Designing a nanobody against a Hymenobacter DUF5063 protein

A tryptophan on a helix is the landmark of this site on a DUF5063 domain-containing protein from an unclassified Hymenobacter. Around it lie helices and loops bearing several acidic side chains. Nothing here rests on measurement: structures and outcomes alike are predictions.

The target: MKYVPLVEMLGSESFQRFTTLSRHYCLLIESKEPVVPEAFLKQMQQVLLDLYSAALKLEWIDLQTNVEPEVPKTNLPLILRVIEGKLAAYRYYWSVFDPVSMDDIEPSCGDLHDDLGDIYKELKYSLLVFDLQTADSQENAAWQFKNDFVSHWSDHCINALRALHFFIQKVEN

The starting nanobody: DVQLQASGGGSVQAGGSLRLSCVASQNIVNARDLGWYRQVPGSQRERVALISKAGKIYAGSVEGRFTISRDNAKNSIYLQMNNLKPEDSAVYYCRASLSGKYWGQGTQVTVSS

Here is the predicted structure of the unmutated complex.
Amino acid sequence: MKYVPLVEMLGSESFQRFTTLSRHYCLLIESKEPVVPEAFLKQMQQVLLDLYSAALKLEWIDLQTNVEPEVPKTNLPLILRVIEGKLAAYRYYWSVFDPVSMDDIEPSCGDLHDDLGDIYKELKYSLLVFDLQTADSQENAAWQFKNDFVSHWSDHCINALRALHFFIQKVEN
Amino acid sequence: DVQLQASGGGSVQAGGSLRLSCVASQNIVNARDLGWYRQVPGSQRERVALISKAGKIYAGSVEGRFTISRDNAKNSIYLQMNNLKPEDSAVYYCRASLSGKYWGQGTQVTVSS
């Protein structure tokens, strides 16, 4: 496994861009300001494209700390209600479970609200850890951002982007 | 939600071995990471071993002596602990990162000199 030093990662433009975009994403989800659902579709499309691009540049660090900080858990049911209020009926879409398995031909129902909520939950956790501002917390968060992207929310992000693409086309045509 | 049942702790002489087991109530195939942690009274809980897509990660103090593994068919996570030292004495907790972070109840390991 190829690793970069933590100090190099924290000071890199790519990491700082990733954290800036992550905060922006979380703030857009959290906002209670009224938004037209169609405008929010476009906001989510742009921020998720930028976030995915930034996340691809994340590097692995050699996790030295064995300390695991505690931070508040996300109230996911509340966040999902906020997302529903912003997007209303722009929610369900068709996909397949494993899109590169040629034997996987059964459609499955994707959920854009779940995709956005899962991305929010994982990013928010690591941002809260990062903002504890200790060396151990920043190391944990830097590692966790990469791990959560490659292991889970990268799929949600791509699925959400596909759904957003088709929802926006339907609205504009 | 997800429940994790840890077992396999006990008392052992220095130089001995123990194998910890942790059984999950849900499928662990798609876990983001799986780990073992330990805590002594009055101290912060510490990561001992982790399985992720980055591979297996060990605390420096246990590297070469401990091995983390998983058995997806049995929804189980294991920690093989060899050449145990008194400083390995702690309550050991398994953790699974699935939809959230879920912890086992802990199993006591006591190593006498």

Numbering runs sequentially along each chain, not by an antibody scheme, and the landmark is the target's Trp143. Each design makes a mutation in the best nanobody so far, called the reference.

1. What happens on mutating arginine 95 to tryptophan, in CDR3, where the arginine forms a salt bridge with the target's Glu68? The design comes out far behind in the prediction. It cannot be placed reliably, probably because a bulky, neutral ring cannot replace the charge pairing.

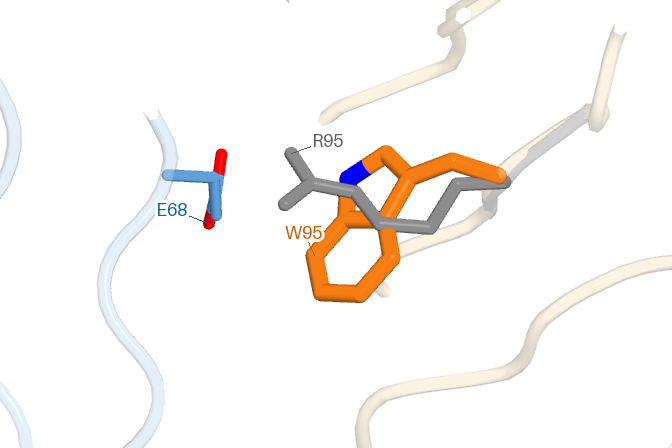
Arginine 95 to tryptophan, with the old side chain gray, the new one orange and the target's Glu68 blue. The close-ups each come from a single predicted structure, whose polar contacts are dashed; the discussion ignores those that don't recur across predictions.

2. In CDR1, Arg32 lies against the target's Glu122, Ser151 and His152, with salt bridges to Glu122 and Asp148. What does arginine 32 to lysine do? It is predicted to be harmful, and the binding arrangement becomes uncertain. The charge survives, so arginine's reach or broader head may matter in this reference.

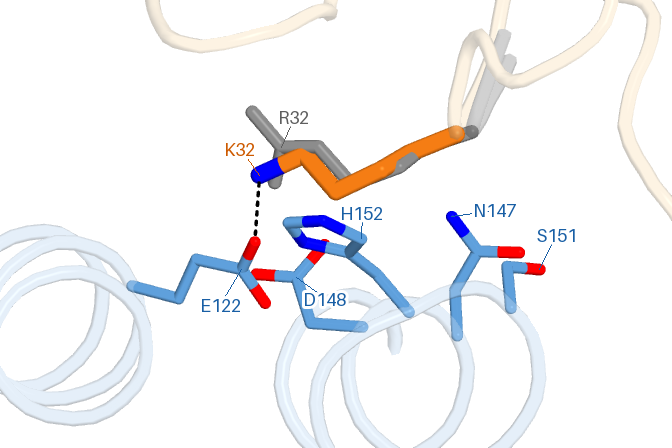
Arginine 32 to lysine, with the target's Glu122, Asp148, Ser151 and His152.

3. How about leucine 50 to glycine, where CDR2 rests on the target's Trp143? This is predicted to be very harmful. No dependable complex emerges; removing the side chain presumably leaves a hollow beside the ring.

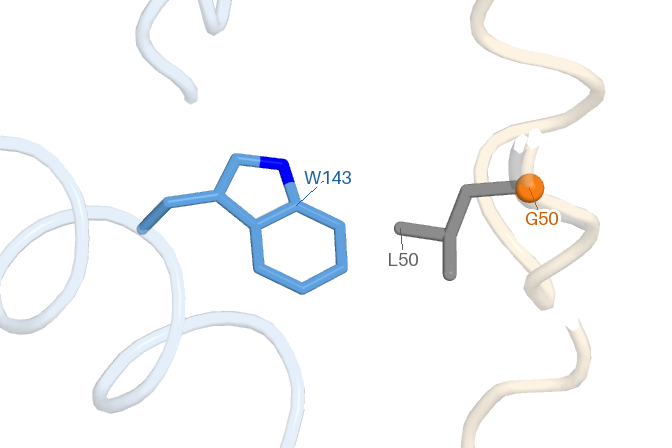
Leucine 50 to glycine, beside the target's Trp143.

4. Back at the salt bridge to the target's Glu68, how does arginine 95 to leucine fare? It comes out behind in the prediction, with its placement unresolved. Leucine is smaller than tryptophan, which points to lost charge more than excess bulk.

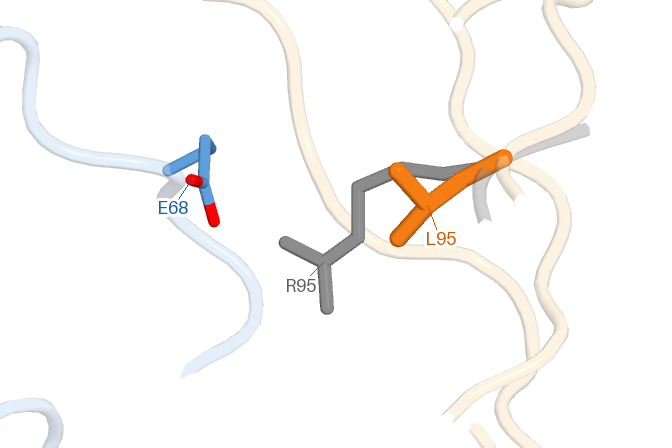
Arginine 95 to leucine, with the target's Glu68.

5. CDR2's Ile57 touches the target's Leu63 and Trp143. What follows from isoleucine 57 to aspartate? The prediction puts it far behind. There is no trustworthy structure to inspect, but burying a charge against hydrophobic side chains is usually costly.

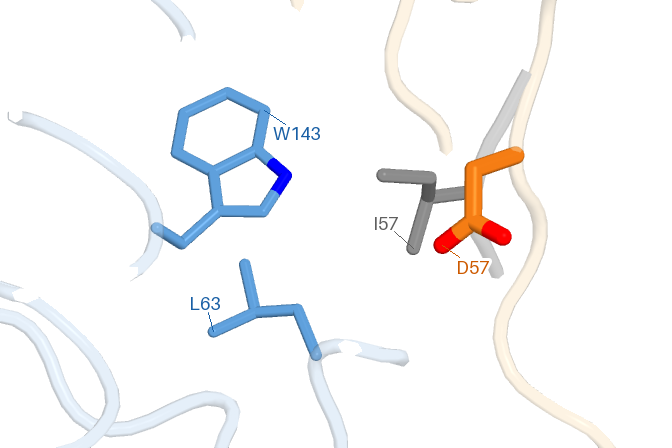
Isoleucine 57 to aspartate, with the target's Leu63 and Trp143.

6. And arginine 95 to isoleucine, again opposite the target's Glu68? It is predicted to be very harmful, leaving the docking in doubt. All three replacements remove the positive charge, the likeliest common cause.

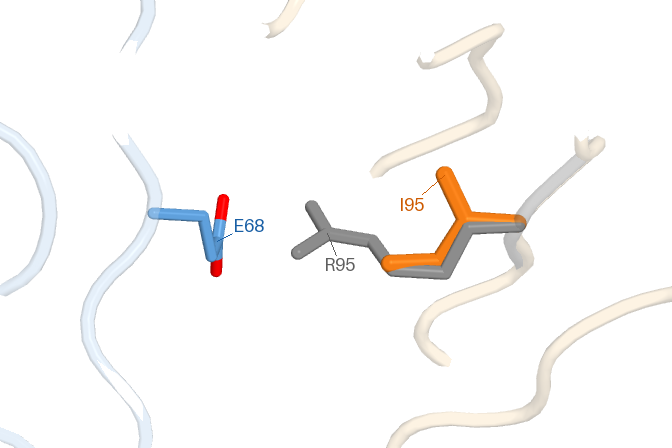
Arginine 95 to isoleucine, with the target's Glu68.

7. Ala54 in CDR2 sits against the target's Trp60. Where does alanine 54 to glutamate land? Far ahead in the prediction, and it becomes the reference. Glu54 keeps that contact, reaches the target's Met1 and Tyr3, and hydrogen-bonds to Tyr3. The longer reach seems to outweigh a lost hydrogen bond from the binder's Lys53 to the backbone of the target's Val150.

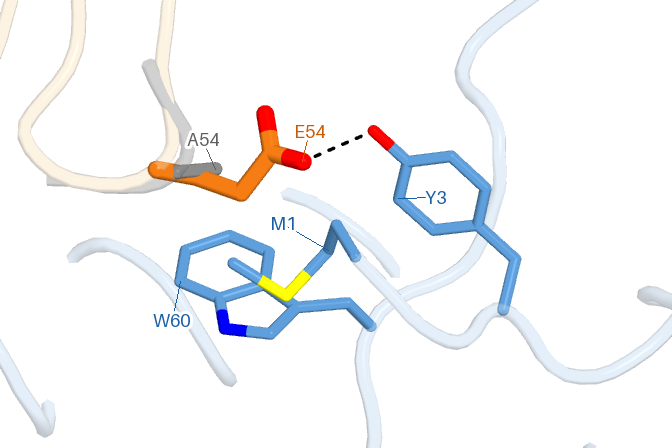
Alanine 54 to glutamate, with the target's Met1, Tyr3 and Trp60.

8. What of aspartate 33 to tyrosine, at a CDR1 position that hydrogen-bonds to the target's Asn147? It is predicted to be helpful and is carried forward. Tyr33 leans on the target's Trp143 and hydrogen-bonds to Glu68, so its ring and hydroxyl plausibly suit both neighbours. The binder's Arg95 and Trp103 also engage the target's Glu70, while its Arg32 trades Glu122 packing and its Asp148 contacts for a hydrogen bond to the target's His152.

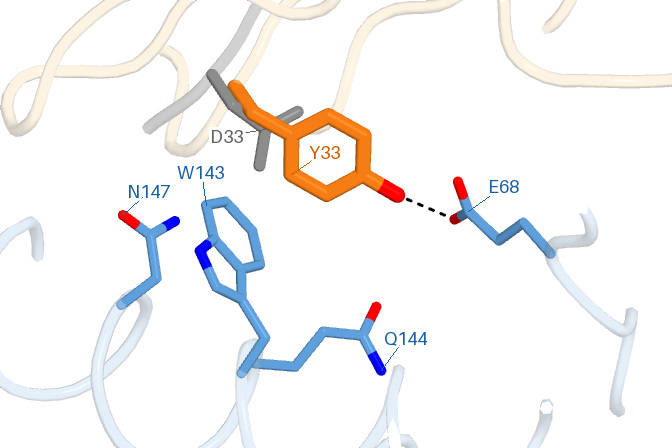
Aspartate 33 to tyrosine, with the target's Glu68, Trp143 and Asn147.

9. With that tyrosine touching the target's Glu68 and Trp143, what should we expect of tyrosine 33 to arginine? The design falls far behind in the prediction and finds no convincing fit. Arginine could in principle pair with the glutamate, so the ring's shape may count for more than charge here.

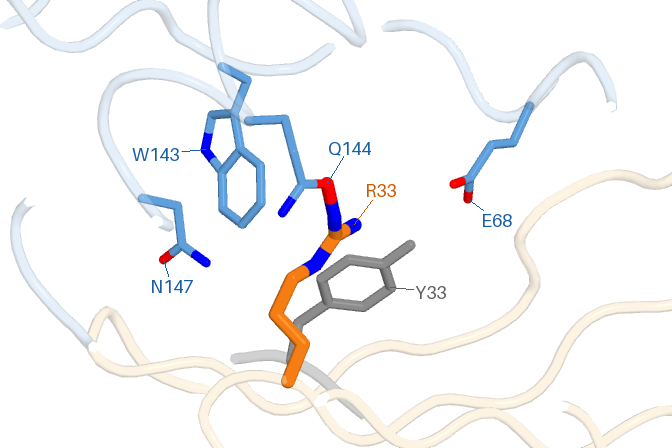
Tyrosine 33 to arginine, with the target's Glu68, Trp143 and Asn147.

10. CDR3's Lys101 lies on the target's Tyr125, and its backbone hydrogen-bonds to the target's Lys73. How does lysine 101 to arginine compare? It is predicted to be harmful. Arg101 keeps Tyr125 and forms a salt bridge with the target's Asp148, and the binder's Arg32 regains its lost contacts. However, the Lys73 bond goes, as does the bridge from the binder's Arg95 to Glu70, and these losses may weigh more.

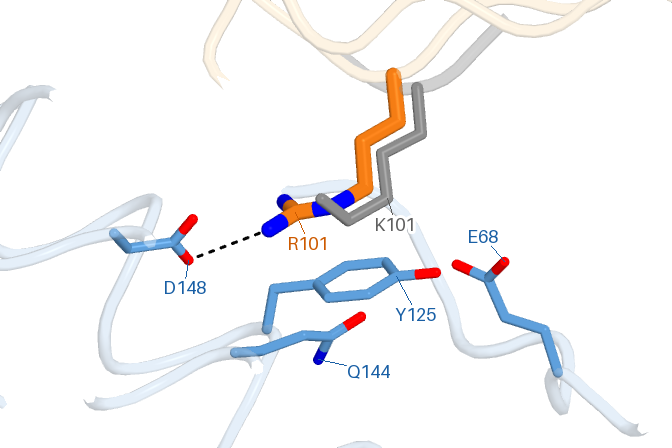
Lysine 101 to arginine, with the target's Glu68, Tyr125, Gln144 and Asp148.

11. Next door, Tyr102 only grazes the target's Lys73. What comes of tyrosine 102 to histidine? It comes out far behind in the prediction. His102 makes no lasting contact, and although the binder's Arg32 recovers its Asp148 bridge, its Arg95 and Ser99 lose their links to the target's Glu68 and Lys121. Perhaps the tyrosine helps hold CDR3 in shape.

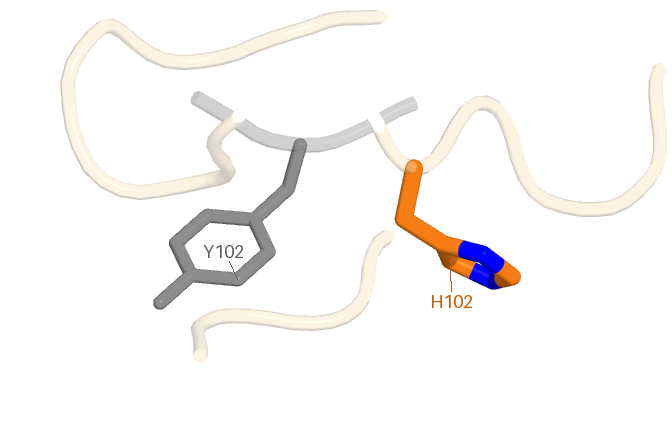
Tyrosine 102 to histidine, with no target residue near enough to draw.

12. Gly100, also in CDR3, has no consistent partner on the target. What does glycine 100 to aspartate bring? This design comes out ahead in the prediction and becomes the reference. Asp100 settles against the target's Lys73, where opposite charges may help, though no salt bridge appears. The binder's Lys101 gains a hydrogen bond to the target's Gln144, and its Arg32 exchanges the His152 hydrogen bond for Glu122 packing and the Asp148 bridge.

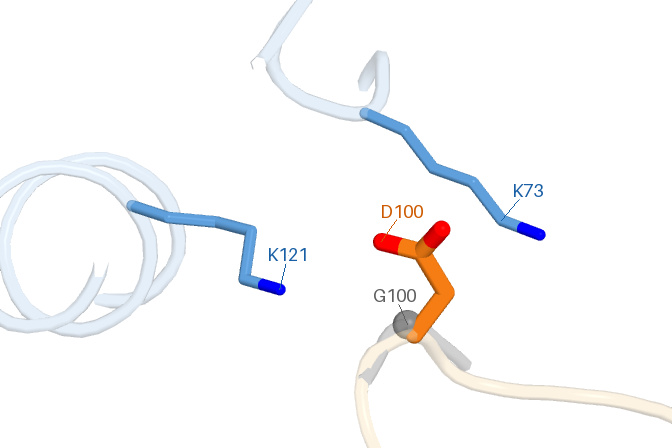
Glycine 100 to aspartate, with the target's Lys73 and Lys121.

13. What if we take aspartate 100 to valine, at that contact with the target's Lys73? The mutation is predicted to be very harmful. Val100 finds no regular partner, and the binder's Lys101 loses its backbone bond to Lys73. A branched, nonpolar side chain probably suits neither the lysine nor the loop.

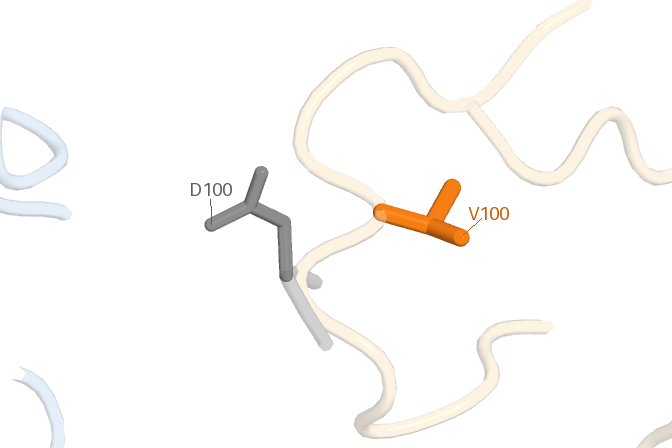
Aspartate 100 to valine, with no target residue near enough to draw.

14. The binder's Arg32 now bridges the target's Glu122 and Asp148, touches His152 and bonds through its backbone to Asn147. How does arginine 32 to lysine fare here? It is predicted to be harmless, about level with the reference, which stays. Lys32 keeps everything but the Asp148 salt bridge. Since the same mutation was harmful earlier, the contacts added meanwhile may cushion the loss.

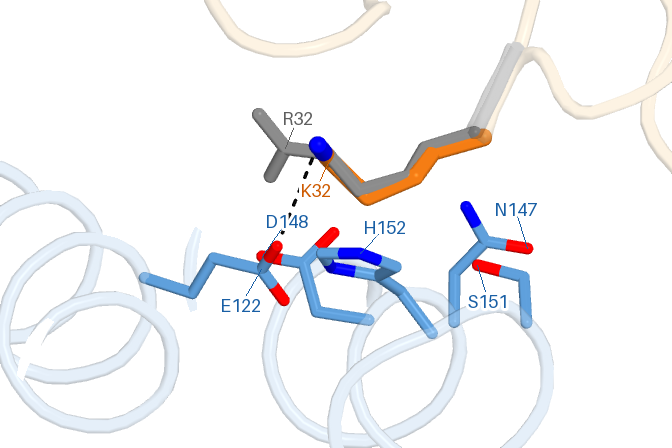
Arginine 32 to lysine, with the target's Glu122, Asn147, Asp148 and His152.

15. What about aspartate 100 to tryptophan, beside the target's Lys73? The prediction leaves it far behind, without a credible binding arrangement. Like valine, tryptophan removes the charge and adds hydrophobic bulk, which this loop position seems to tolerate poorly.

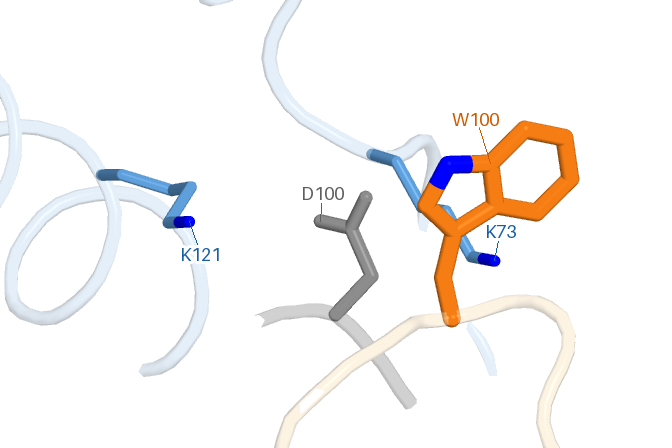
Aspartate 100 to tryptophan, with the target's Lys73 and Lys121.

The best overall is design 12, far ahead of the start in the prediction and with a confidently modelled interface. It combines alanine 54 to glutamate, aspartate 33 to tyrosine and glycine 100 to aspartate.

Its sequence: DVQLQASGGGSVQAGGSLRLSCVASQNIVNARYLGWYRQVPGSQRERVALISKEGKIYAGSVEGRFTISRDNAKNSIYLQMNNLKPEDSAVYYCRASLSDKYWGQGTQVTVSS

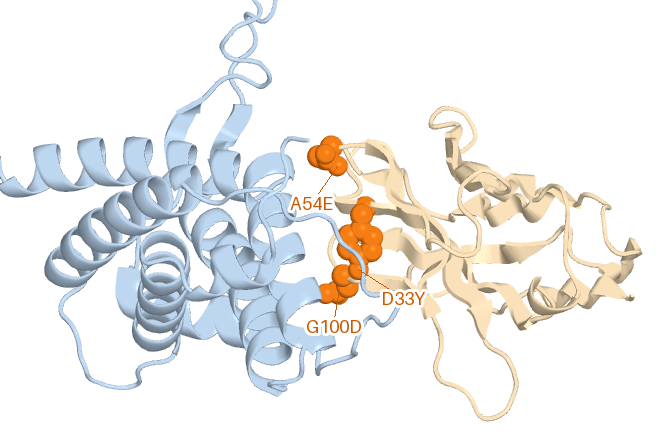
The final complex, with the target pale blue, the binder pale orange and the mutated side chains as orange spheres.

So what does this target want? The predictions favor a hydrophobic surround for its Trp143, built from the binder's Leu50, Ile57 and Tyr33. They favor positive and hydrogen-bonding partners for its Glu68: Arg95 and Tyr33, alongside the framework's Tyr37 and Arg47, which were never varied. Binder position 32 offers a positive charge to the target's Glu122 and Asp148, with arginine the safer choice across backgrounds.

Glutamate is favored at binder position 54, though only its contact with the target's Trp60 persists in the final model, leaving its large benefit partly unexplained. In CDR3, the preference is for aspartate at 100, lysine at 101 and tyrosine at 102. The predictions argue against hydrophobic residues at 95 or 100, against glycine at 50, aspartate at 57 or arginine at 33, and against assuming that a residue with little contact is free to change.